# Editing a minibinder against a putative gamma-glutamylcyclotransferase

A helical glutamine lay at the centre of the site, where side chains from the second helix of a 76-residue minibinder converged. The target was a putative gamma-glutamylcyclotransferase from Rhodobacterales. All structures and outcomes came from prediction, and no binding was measured.

Target: MADIFLYGTLCDLELLQICLGRSLDEIDKQPARLDNYSVFWVKGRNFPVIKFVEGASAQGLVLFDLSNDELSRLDFYEGSFNYELRKVSIYIENKQLSDHTNMVEAQVYFNMDEKIEVGDQWSLRNWQAEFGVVSRRVAIEFMQLHNLSDEINLLMEYENIYSRVFKN

Starting binder: MSIAEQVIELIEREKKKLTPKQLFKAGIYLVLRESDDEKILNFAYSFALEIQEMSDEEVEERFEELYSRFISELEQ

Computed backbone of the complex, before any changes:
Amino acid sequence: MADIFLYGTLCDLELLQICLGRSLDEIDKQPARLDNYSVFWVKGRNFPVIKFVEGASAQGLVLFDLSNDELSRLDFYEGSFNYELRKVSIYIENKQLSDHTNMVEAQVYFNMDEKIEVGDQWSLRNWQAEFGVVSRRVAIEFMQLHNLSDEINLLMEYENIYSRVFKN
Amino acid sequence: MSIAEQVIELIEREKKKLTPKQLFKAGIYLVLRESDDEKILNFAYSFALEIQEMSDEEVEERFEELYSRFISELEQ
Repeated sequence: MADIFLYGTLCDLELLQICLGRSLDEIDKQPARLDNYSVFWVKGRNFPVIKFVEGASAQGLVLFDLSNDELSRLDFYEGSFNYELRKVSIYIENKQLSDHTNMVEAQVYFNMDEKIEVGDQWSLRNWQAEFGVVSRRVAIEFMQLHNLSDEINLLMEYENIYSRVFKN
Repeated sequence: MSIAEQVIELIEREKKKLTPKQLFKAGIYLVLRESDDEKILNFAYSFALEIQEMSDEEVEERFEELYSRFISELEQ
């Protein structure tokens, strides 16, 4: 069981459902923020990275009580890009709670490449408009490989699928 | 060889190694990778979402119905 804070593409609920492999109706999910971080496009890529920025805040979605299978699916999807989970403190943005009572511990995928170059400030809405349809189709295809084969270079396979779906 | 025939061959080849749900996942992956027919691709995307929400037990129980529908849609 795990609590995961999402800040990037997986905040797109259609993509999230594809990756988790289940309807989101039964998943406890809440708007949340992670203080002292900001989210940027990875330079030259169509996905984001979260970076420490003192005084900033990253908006996102916290998912509670994810099963081991759901975590395995997220790790499969995110792990192909060198992301690893780290613990953080987040604030749930629920109008019925004060900031003091709405702080919880969760885990966040951080990119482990310290030399990753960032571009502009991340925008989920812009990603959804420009890349959403292609990315969701790529995810449907990519996630068929989860628990089907364990000897594939996942980054290369994801990029091969993306290139094929994007170009035609 | 048609995409339907390729899926039939795949499933017959792998049926002793893979669960019913895994067989559909492998077949769907083959279709999405190999087809350039938009109607077939859209069906495969939709079928993938349907299969992923079913338990292994549900897929096994409904295997013949699901298989017949899968192949039928590939043959249009």

That glutamine, target Q144, met binder K25, I28 and Y29. The binder's third helix ran past target R137, I140, G21 and Q17. Each candidate was made from, and compared with, the best design so far, called the parent.

## R to M at position 33, Y to W at position 45

Computed for this pair: much weaker binding. In the parent, R33 lay against target R164, and Y45 against target R137 and I140. Losing a charge or enlarging the ring may have spoiled that fit, but the candidate could not be placed reliably.

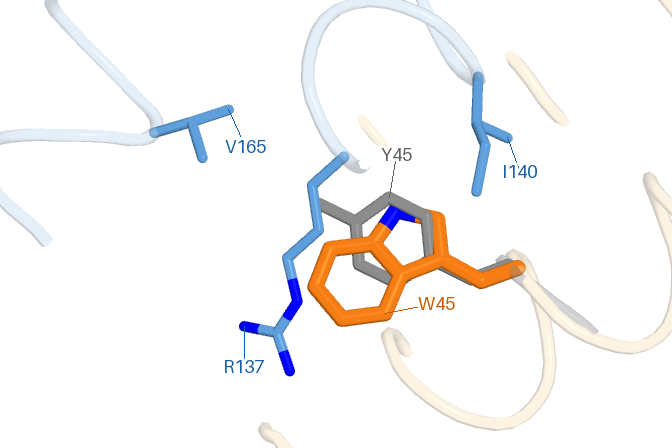
Y to W at position 45, overlaid on the parent's pose near target R137, I140 and V165, with the old side chain gray, the new orange and target residues blue. Only one of the repeated predictions is pictured each time, with dashes for its possible hydrogen bonds; the text counts only contacts that most of the models share.

## I to S at position 28, R to Y at position 33

The predicted binding verdict on these edits was strongly unfavorable. No dependable pose emerged. Serine offered little of the nonpolar surface that I28 had pressed against target Q144, and tyrosine put a rigid ring beside target R164.

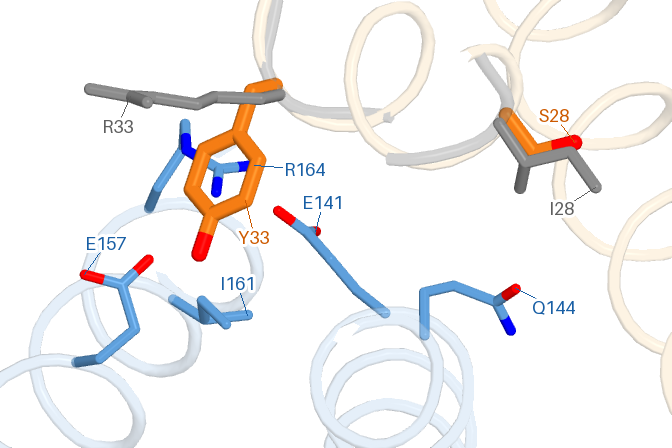
I to S at position 28 and R to Y at position 33, overlaid on the parent's pose near target Q144 and R164.

## Y to A at position 29, N to D at position 42

This candidate was predicted to enhance affinity and became the parent. Y29 had covered target E141, Q144 and L145 and hydrogen-bonded to target E157, whereas alanine only grazed the site. N42 had hydrogen-bonded to target R137, which aspartate merely brushed. These thinner contacts did not explain the gain, although relief of crowding or attraction between opposite charges may have contributed.

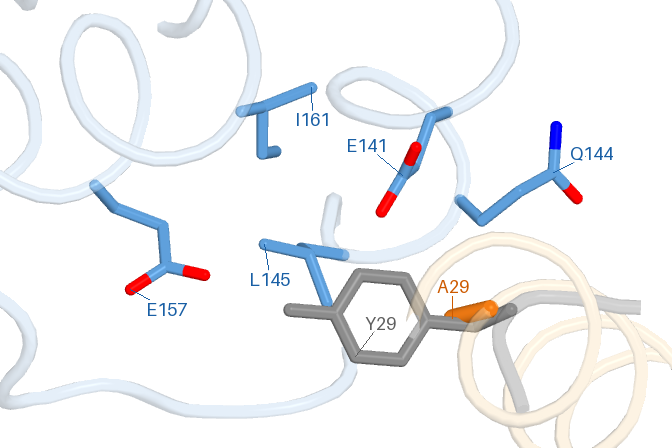
Y to A at position 29, near target E141, Q144, L145 and E157.

## A to S at position 29, L to D at position 32, Q to Y at position 52

The candidate showed far poorer predicted binding, and its placement was uncertain. L32 had rested on target E141, so aspartate risked charge repulsion. Serine added polarity near target L145, and tyrosine added bulk where Q52 had met target G21.

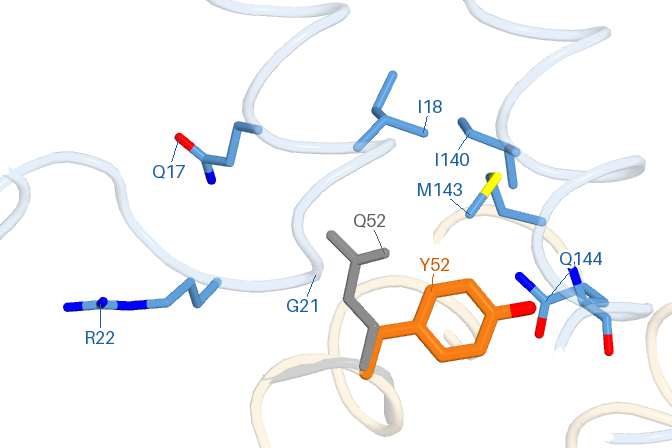
Q to Y at position 52, overlaid on the parent's pose near target Q17, I18 and G21.

## I to L at position 3, K to R at position 25, L to I at position 32

These edits gave much weaker computed binding, which the contacts did not account for. Position 3 stayed off the interface. K25 had touched target Q144 and hydrogen-bonded to the H146 backbone, close to the like-charged target R73. R25 bonded to the backbone of both Q144 and H146 and reached target L148, while binder Q52 gained contact with target I18. I32 retained leucine's contact with target E141 and backbone hydrogen bond to target R164, though its beta branch may have suited the helix less well.

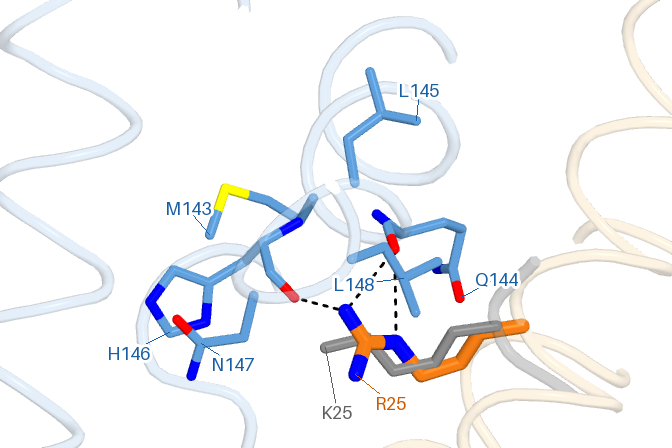
K to R at position 25, near target Q144, H146 and L148.

## L to W at position 18, R to N at position 33

For this pair, the modelled verdict on binding was sharply unfavorable. W18 lay against target L148 as leucine had, and N33 kept the contact with target R164 while adding a hydrogen bond. Nothing in these contacts explained the decline.

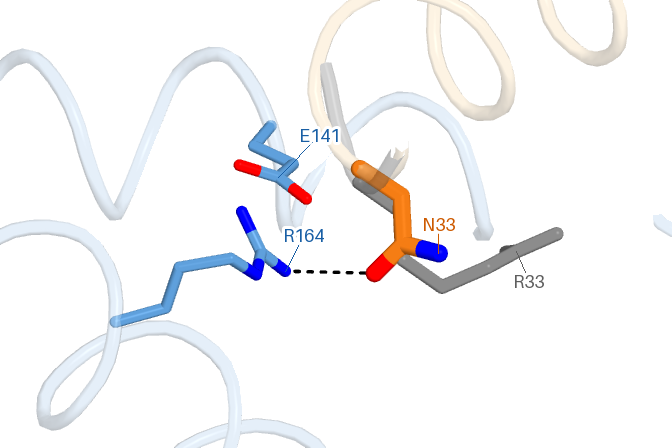
R to N at position 33, near target E141 and R164.

## I to T at position 28, A to N at position 48

This combination was predicted to lower affinity greatly, and it lacked a trustworthy pose. Threonine reduced the nonpolar surface facing target Q144. A48 had skimmed target I140 and Q144, perhaps leaving too little room for asparagine.

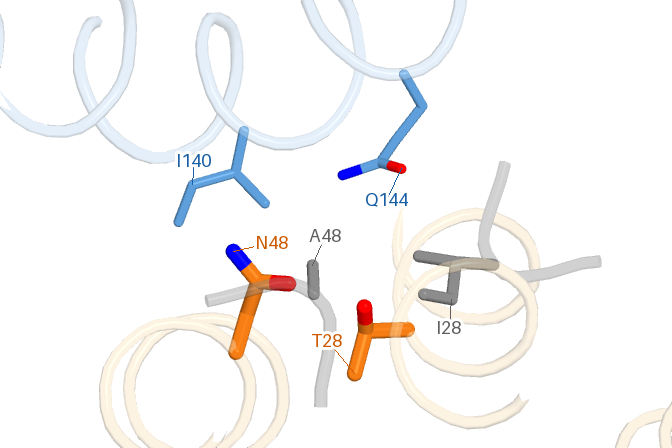
I to T at position 28 and A to N at position 48, near target I140 and Q144.

## I to F at position 11, L to K at position 41

The candidate showed better predicted binding and replaced the parent. Neither position had touched the target consistently, and only K41 now did, faintly, at N168. Elsewhere, binder D42 formed a salt bridge with target R137, and binder L18 drew back from target L148. The benefit was therefore probably indirect.

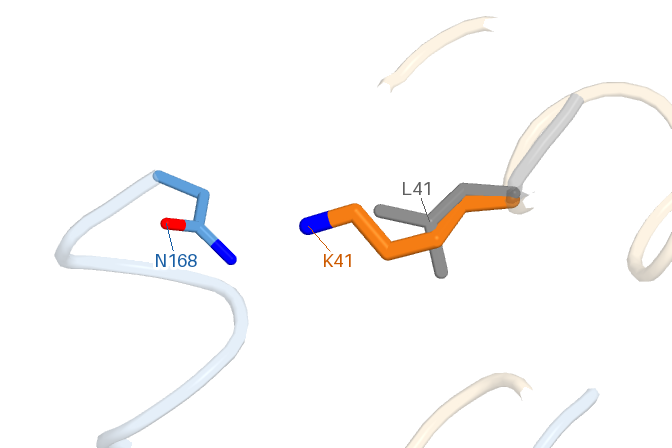
L to K at position 41, near target N168.

## L to F at position 18, Q to N at position 22, L to V at position 32

Computed for this set: far weaker binding, with no settled pose. L18 had been marginal at target L148, but Q22 had leaned on that residue and hydrogen-bonded to the target N147 backbone. Asparagine may have been too short to do so, and valine too short to cover target E141.

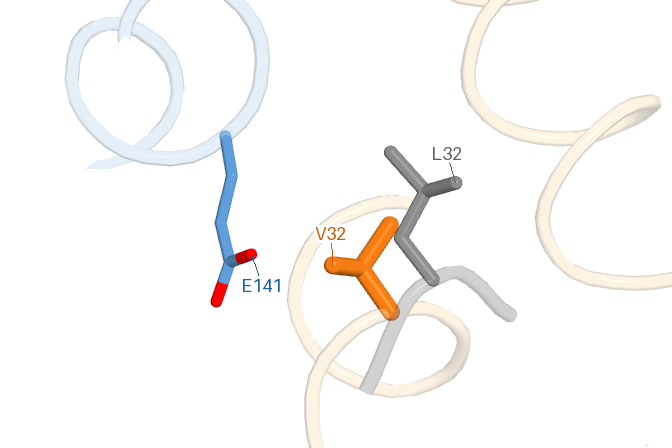
L to V at position 32, near target E141.

## E to K at position 14, K to N at position 16, K to R at position 25

The predicted binding verdict was favorable, and these edits were carried forward. Binder positions 14 and 16 remained off the interface. R25 again added a hydrogen bond to the target Q144 backbone and contact with target L148, without lysine's close approach to target R73. Binder Q52 gained a bond to the target Q17 backbone, while binder Q22 lost its bond to target N147. Arginine's broad guanidinium group suits backbone carbonyls, but the same edit had appeared in a poorer candidate, so its companions evidently mattered.

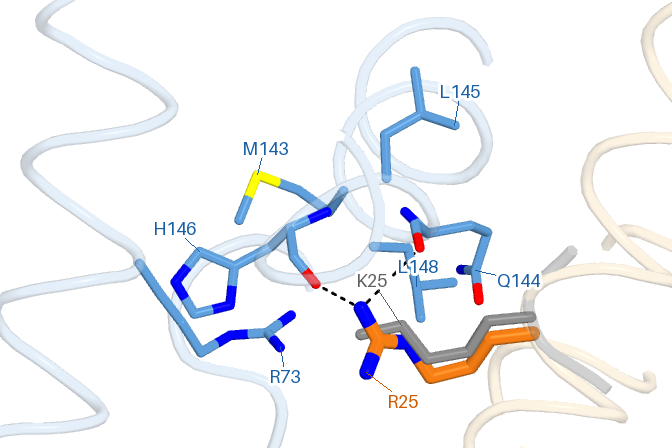
K to R at position 25, near target R73, Q144, H146 and L148.

## R to K at position 25, Q to E at position 52

This pair was modelled as strongly affinity-lowering. Lysine gave up the backbone bonds to target Q144 and H146 and the L148 contact, and again approached target R73. E52 stayed against target G21 but exchanged its bond to the target Q17 backbone for a salt bridge with R73. Binder Q22 recovered its bond to target N147, yet these gains apparently did not offset the losses.

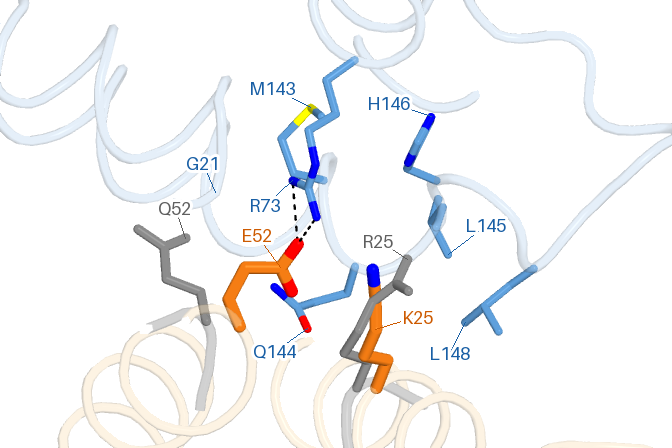
R to K at position 25 and Q to E at position 52, near target G21, R73, Q144 and H146.

## I to L at position 28, L to Y at position 32, Q to Y at position 52

The candidate showed much poorer computed binding, and its pose was unresolved. Leucine changed the shape facing target Q144, and the tyrosines may have crowded target E141 and G21.

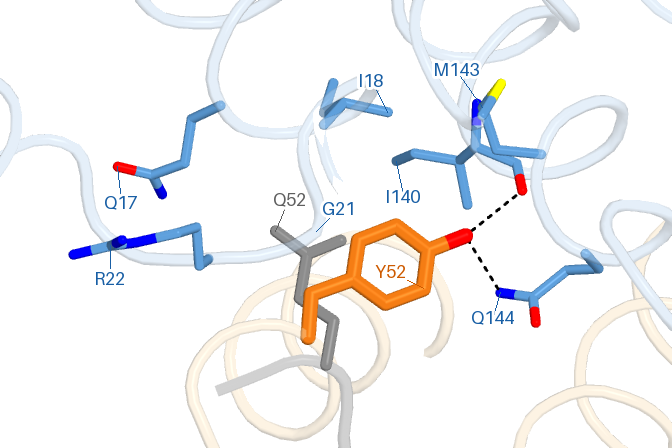
Q to Y at position 52, near target Q17, I18 and G21.

## R to Y at position 33, L to Y at position 49

These edits yielded far weaker predicted binding and no credible placement. R33 had met target R164, and L49 had made a hydrophobic contact with target I140. Either spot may have been ill suited to a bulky ring.

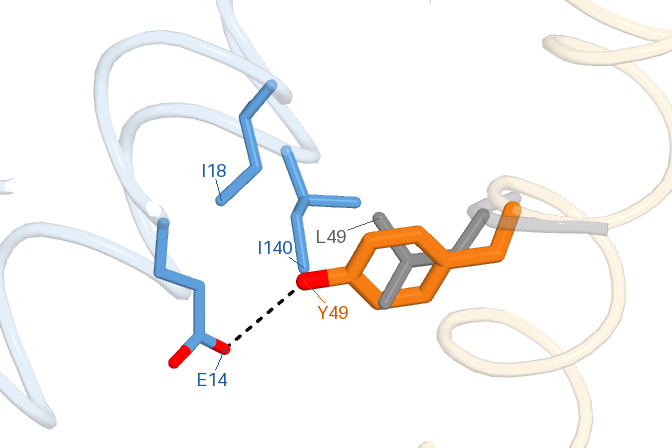
L to Y at position 49, near target E14, I18 and I140.

## A to T at position 26, A to M at position 29, E to M at position 53

Here the computed verdict on binding was unfavorable. T26, like alanine, only brushed target L148. M29 filled in against target Q144 and L145, and M53 traded a hydrogen bond to target Q17 for contact with target R22 and S23. Binder R33 gained salt bridges to target E141 and E157 but neared the like-charged R164. Binder I28 left target Q144 and binder L32 lost its backbone bond to target R164, suggesting that the helix had shifted.

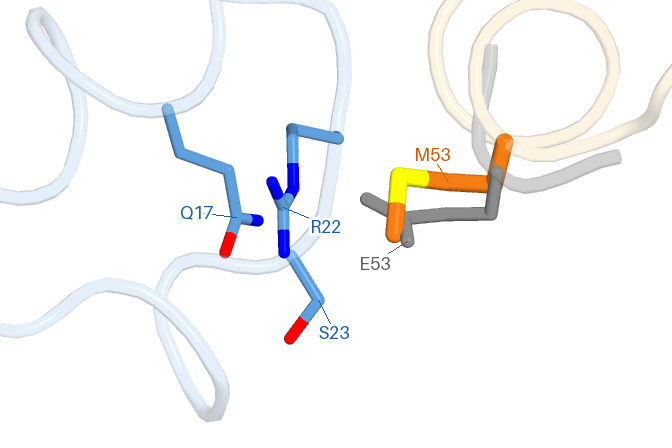
E to M at position 53, near target Q17, R22 and S23.

## L to M at position 32, A to V at position 48

This candidate was predicted to reduce affinity steeply and could not be positioned with confidence. Flexible methionine may have fitted target E141 less snugly than leucine, and valine may have crowded target I140 and Q144.

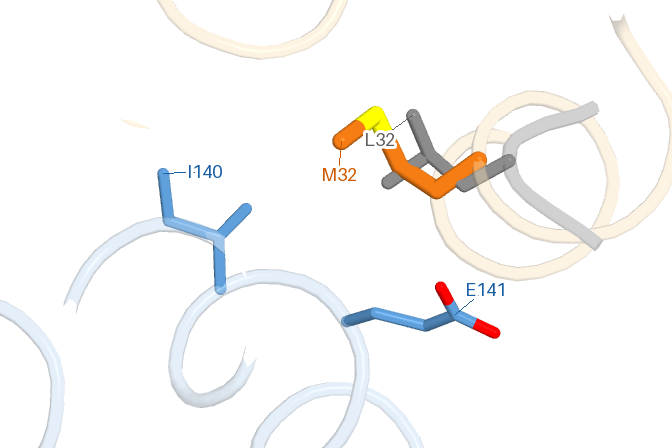
L to M at position 32, near target I140 and E141.

## The final design

The best design carried F11, K14, N16, R25, A29, K41 and D42. Its interface was modelled with confidence, and its predicted binding was far better than that of the starting binder.

Final binder: MSIAEQVIELFERKKNKLTPKQLFRAGIALVLRESDDEKIKDFAYSFALEIQEMSDEEVEERFEELYSRFISELEQ

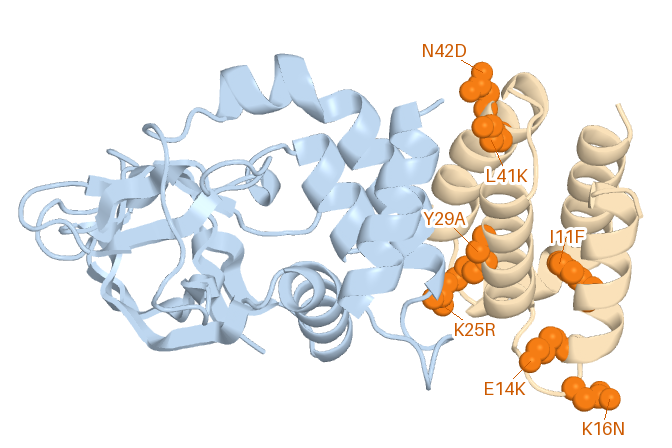
The final complex, with the target pale blue, the binder pale orange and side chains differing from the start as orange spheres.

## What the target wants from a binder

Because edits came in groups, no single preference was isolated. On the binder's second helix, the predictions favored R25 donating hydrogen bonds to the target Q144 and H146 backbone, aliphatic I28 and L32 against target Q144 and E141, and a small residue at position 29. Long polar side chains, Q22 and R33, met target L148 and R164.

On the third helix, they favored acidic D42 opposite target R137, aromatic Y45 and aliphatic L49 over target I140, and polar Q52 and E53 bonding to target Q17.

They argued against enlarging A48, placing tyrosine at positions 49 or 52, and replacing I28, L32 or R33, even conservatively. Extra salt bridges did not rescue candidates that lost backbone hydrogen bonds.